The target is adenylyl-sulfate kinase from Bacteroidota, an enzyme of sulfate assimilation. The site considered here spans a largely nonpolar strand, neighbouring helices and loops, and the N-terminal tail.

Target sequence: MKLPHQKGLVIWLMGLSGAGKSTISNLFEEQLNESGFFSMKLDGDEMRKGLNYNLGFSMDDRAENIRRAAETAKIIASNGVIVICSFITPLNSHRAIAKNILGDMYFEVFIDCPLDICEQRDVKGLYEQAHNNTLKNFTGVSSAFERPTAPDLILHTDNFTAQQCCAELYHAVKNKIAVNA

The starting design is a 70-residue minibinder: MRELTPEDLEHIAELERLQAEAEASGDEFAAQRRISRYVLSITDIELFEYVFLRFLPLVIRQPEARARRR

Modelled complex:
């Protein structure tokens, strides 16, 4: 086995658009690789190019997107791989779907960035489009985002750098993913 | 696994090519990342599970089953 020193875990990054999910995901994947861990990333955009190609953005499709992502992550993590999931996951009911499928492999991370900071960042111009009413059902503007009640970790991307957040994430999971020889 | 279609066989052939490159590579994690990205692009769940088990965890989990990897 090429991964005798790791256990599977699903690290579920959730939060508003612009909160830093992609930045954290990319940096954390790099940190895991540098530390000798193998990981795979799942995000909503990439999943929609593959297994989720036929899903839109209705609330039913968002729930099904989460269900498929969690089932995919379960296959991957059950084989000893670390999975980094990046999905807005706006409702507690969506989080419950992932938790029920993944069980003890589910590690819930809230990327906590206040809406006004996310709007200032507006990397893709999506908040401007949502406020101009050219984009409907946008989470945080015209569609709800429920703050999680009991995440396993909260990363404050408005107060800390992406590097600091990744270091905190690694500290939080290293004993869960490492197998001591 | 269901009966493999010609399209399935094209996916498998590409993954076999990527696996050969991984075995020749000096950067195993980068090579495995390329394979994982290809596997995640597959839209059929039955083919996805088949190729994941064949090409990703098997390369990682069972080196003894492969000739000359011991």
């Amino acid at each position: 086995m090429k991964l005798p020193h790791q256990k599977g875990l699903v690290i579920w990054l959730m939060g508003l658009s612009g909160a830093g999910k992609s930045t954290i995901s990319n940096l954390f994947e790099e940190q895991l690789n540098e530390s000798g861990f193998f990981s795979m990333k799942l995000d909503g955009d990439e999943m929609r190019k593959g297994l989720n190609y036929n899903l839109g953005f209705s609330m039913d499709d968002r729930a099904e997107n989460i269900r498929r992502a969690a089932e995919t992550a379960k296959i991957i993590a059950s084989n000893g791989v670390i999975v980094i999931c990046s999905f807005i996951t706006p409702l507690n009911s969506h989080r419950a779907i992932a938790k029920n499928i993944l069980g003890d492999m589910y590690f819930e991370v809230f990327i906590d960035c206040p809406l006004d900071i996310c709007e200032q960042r507006d990397v893709k111009g999506l908040y401007e489009q949502a406020h101009n009413n050219t984009l409907k059902n946008f989470t945080g503007v015209s569609s709800a985002f429920e703050r999680p009640t009991a995440p396993d970790l909260i990363l404050h991307t408005d107060n800390f750098t992406a590097q600091q957040c990744c270091a905190e994430l690694y500290h939080a999971v290293k004993n869960k993913i490492a197998v001591n020889a | 696994m269901r009966e493999l279609t010609p399209e399935d066989l094209e996916h498998i052939a590409e993954l076999e090519r990527l696996q050969a490159e991984a075995e020749a590579s000096g950067d195993e994690f980068a090579a495995q990342r390329r394979i994982s990205r290809y596997v995640l692009s597959i839209t059929d769940i039955e083919l996805f599970e088949y190729v994941f088990l064949r090409f990703l965890p098997l390369v990682i989990r069972q080196p003894e089953a492969r000739a000359r990897r011991r």

All structures and binding effects described here are computed, and none has been measured. Each mutant is made from the best design so far and compared with it.

The binder approaches mainly through its second and third helices. From helix 2, Phe29 meets target Asn33, Gln32 meets target Phe38, and Ser36 and Leu40 rest on target Met40. From helix 3, Phe48 and Phe52 lie against the target helix bearing Ile76.

The first mutant is Ala67Arg, in helix 3, where alanine has no lasting contact with the target. Predicted binding is essentially unchanged, and the swap is left out. Arginine finds no steady partner either, which suggests that the position lies outside the interface.

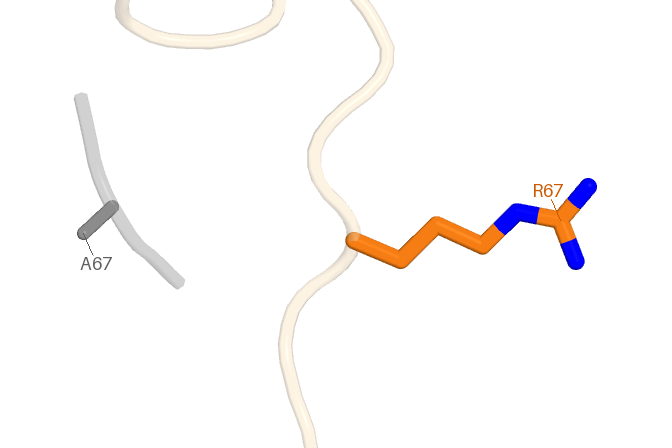
Ala67Arg is overlaid with the old side chain gray and the new one orange; target residues, blue in close-ups, are too distant to appear. Only one of the repeated predictions is pictured each time, with dashes for its possible hydrogen bonds; the description keeps to bonds found in a majority of the models.

Leu56Met and Pro63Val come together in helix 3. The leucine rests on target Phe38 and Met40, while the proline has no steady partner. Predicted affinity stays about level, so neither swap is kept. Methionine retains only Phe38, valine stays unengaged, and binder Glu49 picks up target Ile75. The losses and gains may simply offset each other.

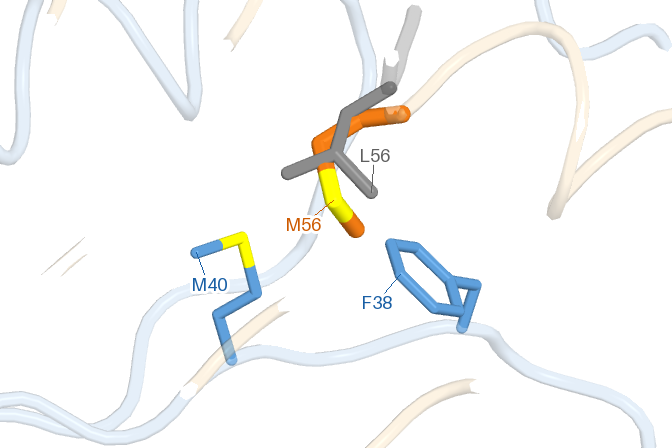
Leu56Met is shown with target Phe38 and Met40.

Ile60Arg replaces a helix 3 side chain lying against target Lys2, Leu3 and Phe38. By the model, this mutant is about as likely to bind, and isoleucine stays. Arginine only grazes target His5 and Gly36; the contacts do not explain why the lost packing costs so little.

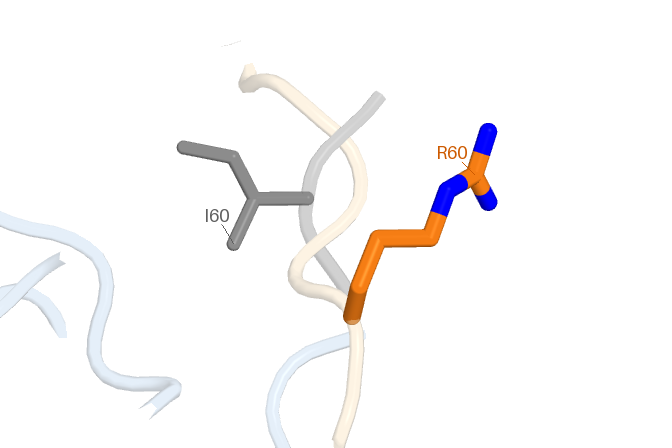
Ile60Arg is shown in overlay, with no target residue near enough to draw.

In helix 2, Arg33Gln alters a residue that forms a salt bridge with target Glu29. Predicted affinity rises, making this the best design so far. Glutamine hydrogen-bonds to the same glutamate, and binder Arg61 gains a hydrogen bond to target Asn33. A shorter, neutral donor may satisfy the carboxylate while giving up less freedom of motion than arginine does.

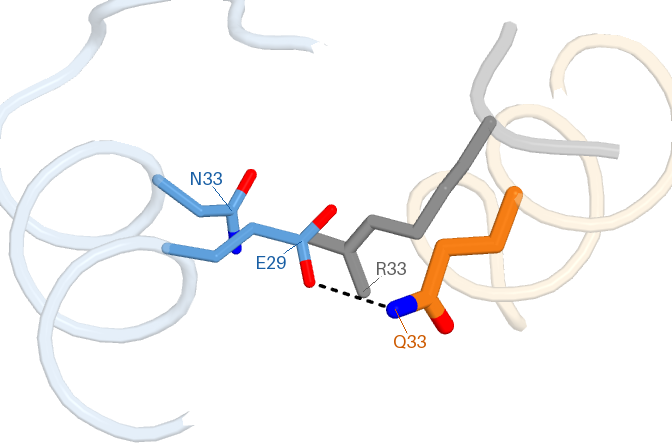
Arg33Gln is shown with target Glu29 and Asn33.

Ile42Gln falls in the loop between helices 2 and 3, where isoleucine brushes target Gly50 and Leu51. Predicted binding is reduced, and the swap is dropped. The mutant cannot be placed reliably on the target, so there are no new contacts to interpret. Isoleucine may help shape the connection between the helices.

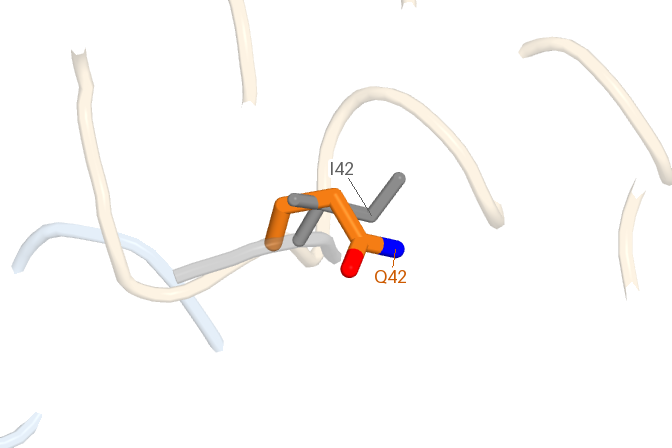
Ile42Gln is shown with no target residue within drawing range.

Ala67Arg returns, now alongside binder Gln33, with the alanine still free of steady target contact. Again predicted affinity hardly moves, and alanine is retained. Arginine remains unpaired. The hydrogen bond from binder Arg61 to target Asn33 disappears without evident cost, suggesting that it contributes little.

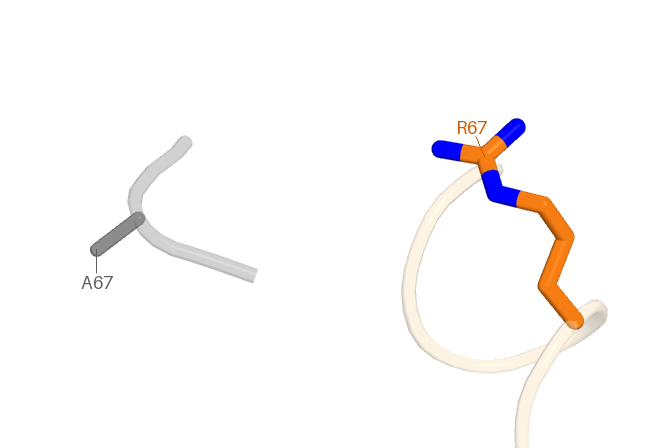
Ala67Arg is overlaid on the earlier binder, with no target residue close enough to appear.

Leu53Gln puts an amide in helix 3 where leucine lightly touches target Lys2 and Asn79. The model finds the mutant less likely to bind, and it is set aside. Glutamine still grazes Asn79, but binder Phe29 and Ser36 lose their packing on target Glu29 and Met40, respectively, and binder Arg61 loses its hydrogen bond. These distant changes suggest that leucine helps seat the helices.

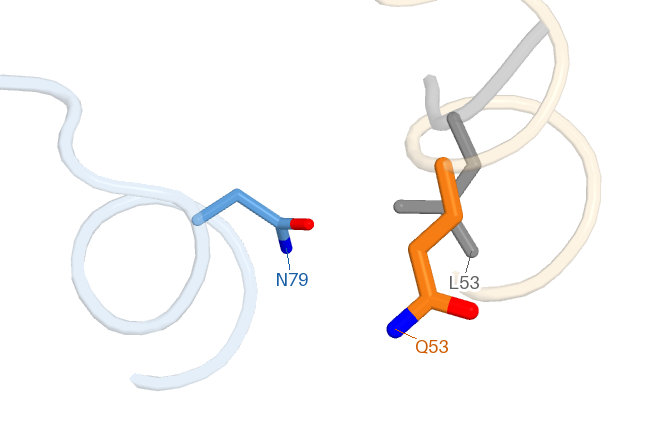
Leu53Gln is shown beside target Asn79.

Pro63Gln changes a helix 3 proline that, in the best design so far, sits against target His5 and Gly36. Predicted affinity rises sharply, and the swap is carried forward with Arg33Gln. Glutamine hydrogen-bonds to target Gln6 and the backbone of Gly36. Binder Phe55 and Val59 settle onto target Phe38, binder Leu56 trades target Met40 for Asn79, and the bond from binder Arg61 is lost. Removing proline may relax the helix, but valine brought no gain in the earlier double mutant, so the amide's hydrogen bonds probably matter.

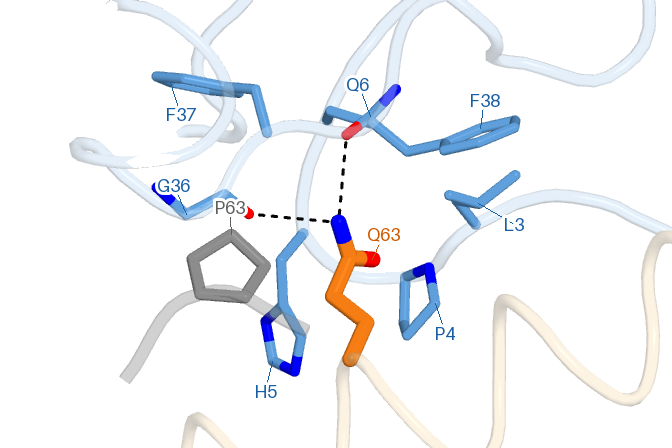
Pro63Gln is shown in overlay among target residues including His5, Gln6, Gly36 and Phe38.

Val59Leu lengthens a helix 3 side chain resting on target Phe38. Predicted binding is greatly reduced, so valine remains. Leucine still reaches Phe38, while binder Phe52 loses target Ile75. The extra bulk may nudge the helix, though that small contact change hardly accounts for the size of the effect.

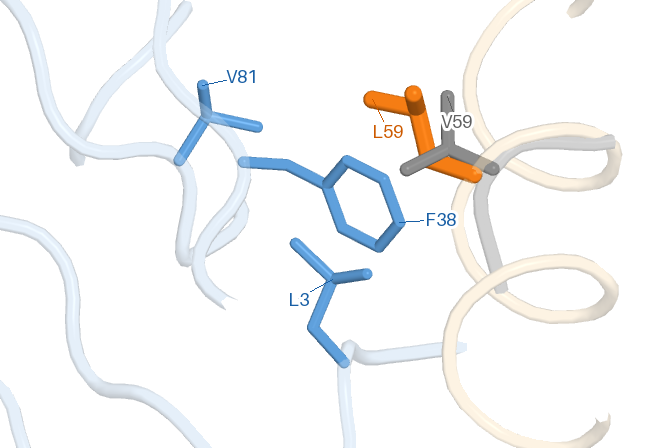
Val59Leu is shown with target Leu3, Phe38 and Val81.

The next mutant combines Phe52Trp with Arg70Lys. The helix 3 phenylalanine nestles among target Met40, Ile75, Ile76, Asn79 and Val81; the terminal arginine has no steady contact. Predicted affinity falls, and both swaps are discarded. Tryptophan hydrogen-bonds to Asn79 but gives up Ile75, and lysine stays free. Despite added packing farther along helix 3, binder Ile45 also loses target Ile75, and binder Gln63 loses its bond to target Gln6. The larger ring is the likelier cause, although it is not tested alone.

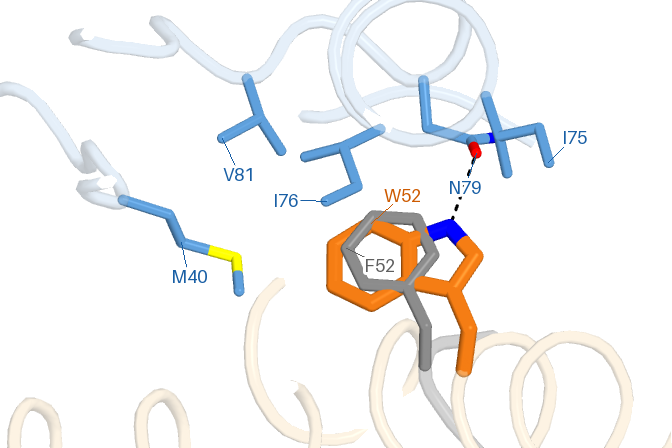
Phe52Trp is shown with target Met40, Ile75, Ile76, Asn79 and Val81.

Leu56Thr and Ile60Asp make helix 3 more polar where leucine meets target Asn79 and isoleucine lies on target Met1, Leu3 and Pro4. This pair is less likely to bind, by the model, and is not kept. Neither new residue holds a target contact, and the binder shifts. Its Leu53 backbone gains a hydrogen bond to target Lys2, but other binder residues lose packing on target Met1, Phe38 and Ile75. Short polar groups probably suit this nonpolar surface poorly, though the two effects cannot be separated.

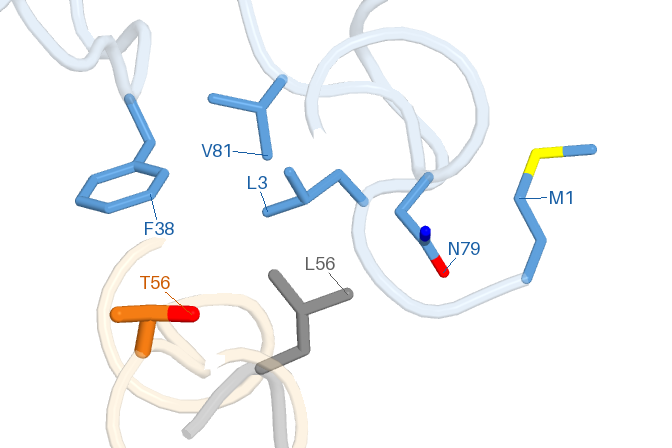
Leu56Thr is shown with target Met1, Leu3, Phe38, Asn79 and Val81.

Phe48Met and Val51Leu lie early in helix 3. The phenylalanine contacts target Thr72, Ile75 and Ile76, whereas the valine has no steady target partner. Predicted binding is improved, and both swaps join the best design so far. Methionine only skims Thr72 and Ile75, and the new leucine makes no lasting contact. Binder Thr43 also loses target Tyr53, and binder Phe52 loses target Ile75. These sparser contacts do not explain the gain, and neither swap can claim it alone.

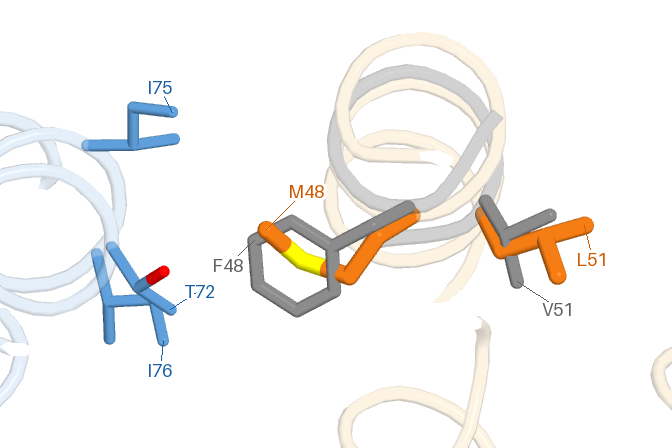
Phe48Met and Val51Leu are shown with target Thr72, Ile75 and Ile76.

Ile42Trp places a large ring in the binder's loop, where isoleucine now just grazes target Leu51. There is a fall in predicted affinity, and isoleucine is kept. Tryptophan makes only glancing contact with target Gly50 and Leu51, although binder Thr43 regains target Tyr53. Since glutamine also fares worse here, the loop may depend on isoleucine's compact, branched shape.

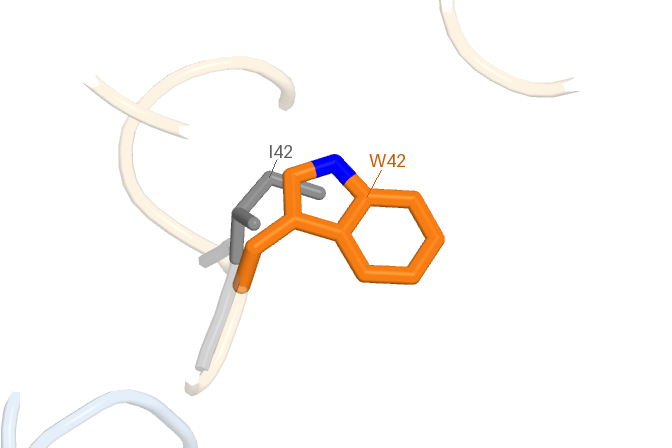
Ile42Trp is shown without target residues, none being close enough to draw.

Met48Arg is paired with Leu56Gly. The methionine lightly touches target Thr72 and Ile75, and the leucine lies against target Leu3 and Asn79. By the model, the mutant is far less likely to bind, and it goes no further. No dependable arrangement of the complex emerges. A charge beside a nonpolar patch could be responsible, as could glycine, which removes packing and tends to loosen helices.

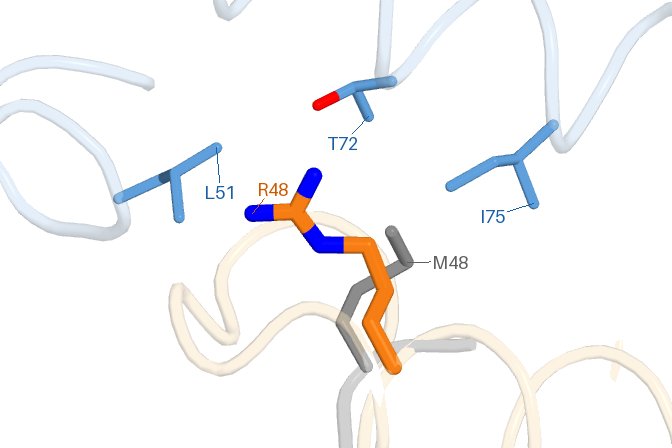
Met48Arg is laid onto the earlier design's pose beside target Leu51, Thr72 and Ile75.

Ser36Met enlarges a helix 2 residue that sits on target Met40. Predicted affinity falls steeply, leaving serine in place. Methionine still contacts Met40, but binder Gln33 leaves target Glu29 for the backbone of target Ser39. Binder Phe29 loses target Glu30, and binder Arg37 comes near the like charge of target Lys41. A small residue probably lets helix 2 lie where its polar neighbours pair well.

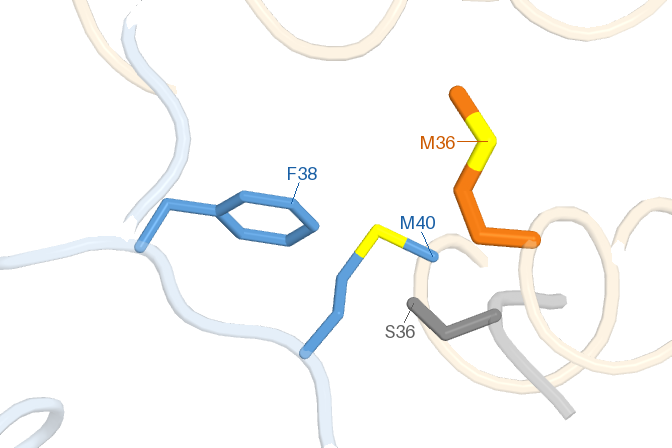
Ser36Met is shown with target Phe38 and Met40.

Leu56Val shortens the helix 3 side chain that reaches target Leu3 and Asn79. Predicted binding is much reduced, and the swap is rejected. Valine contacts target Phe38 instead, and binder Phe55 loses that ring as binder Ile60 gains it. Binder Gln63 loses its hydrogen bonds to target Gln6 and Gly36. Leucine's reach thus appears to position a polar contact two helical turns away.

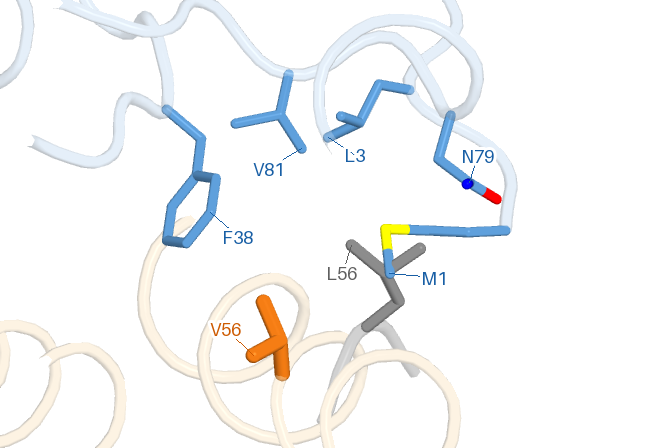
Leu56Val is shown among target Met1, Leu3, Phe38, Asn79 and Val81.

Ser41Tyr accompanies Leu56Ile. The serine, at the end of helix 2, brushes target Gly50, while the leucine again meets target Leu3 and Asn79. Predicted affinity falls, and neither swap is adopted. Tyrosine only skims target Gly50 and Leu51, and isoleucine only skims target Phe38 and Val81. Tyrosine's share is unknown, but the threonine, valine and isoleucine mutants together suggest that branching next to the backbone suits binder position 56 poorly.

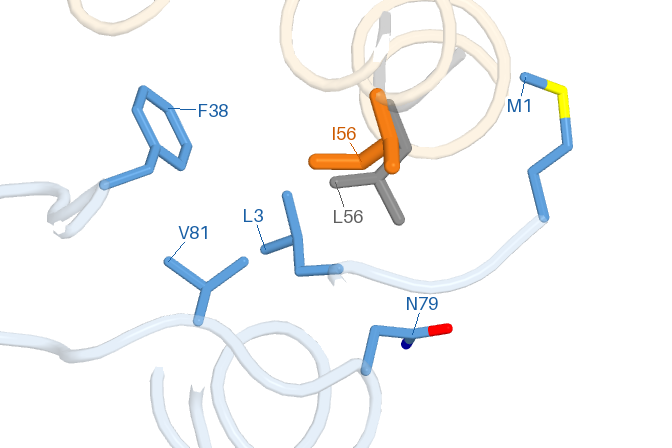
Leu56Ile is shown with target Met1, Leu3, Phe38, Asn79 and Val81.

Met48Arg is now combined with Arg66Val, also in helix 3. The methionine grazes target Thr72 and Ile75, and binder Arg66 hydrogen-bonds to the side chain and backbone of target Asn33. Predicted binding is severely reduced, and the pair is dropped. The binder's placement is too uncertain to assign contacts. Arginine at binder position 48 is common to both mutants that change the methionine, which makes it suspect, but valine also removes a hydrogen-bonding side chain.

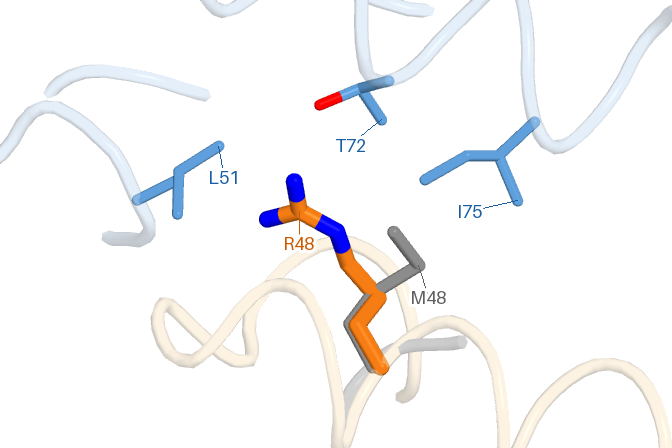
Met48Arg is superimposed on the earlier design's pose near target Leu51, Thr72 and Ile75.

The best design overall carries Arg33Gln, Phe48Met, Val51Leu and Pro63Gln. Its predicted binding is greatly improved over the start, and its interface is modelled with confidence.

Final sequence: MRELTPEDLEHIAELERLQAEAEASGDEFAAQQRISRYVLSITDIELMEYLFLRFLPLVIRQQEARARRR

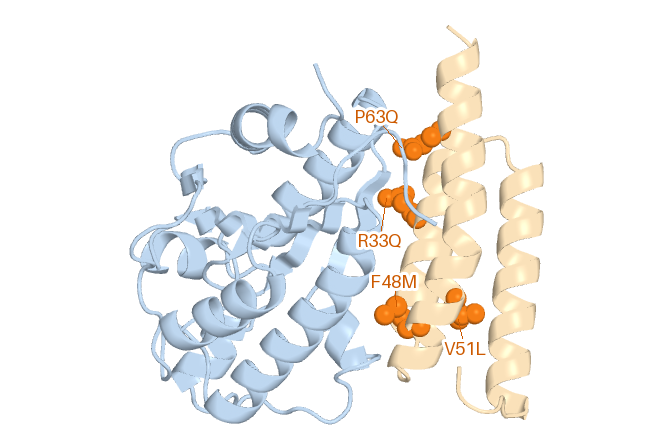
The final complex is shown with the target pale blue, the binder pale orange and the side chains that differ from the start as orange spheres.

The predictions favor a binder with a closely fitted nonpolar face on helix 3. Phenylalanine at binder position 52 covers target Met40, Ile76, Asn79 and Val81, and leucine at 56 spans target Leu3 and Asn79. Binder Phe55 and the compact Val59 hold target Phe38, while binder Ile60, at a position that earlier tolerates arginine, meets the target's tail. Methionine at binder position 48 and leucine at 51 are favored as a pair.

Around this face, the predictions favor hydrogen bonds: above all from glutamine at binder position 63 to target Gln6 and Gly36, and also from glutamine at 33 to target Glu29. Binder Arg66 pairs with target Asn33, and binder Arg37 with target Glu46. The binder does best with a small residue at 36 and with Ile42 and Leu53 retained, despite their light contacts. The changes to avoid, by the model, are extra bulk at binder positions 36 and 59 and probably 52, a shortened or beta-branched side chain at 56, and probably a positive charge at 48.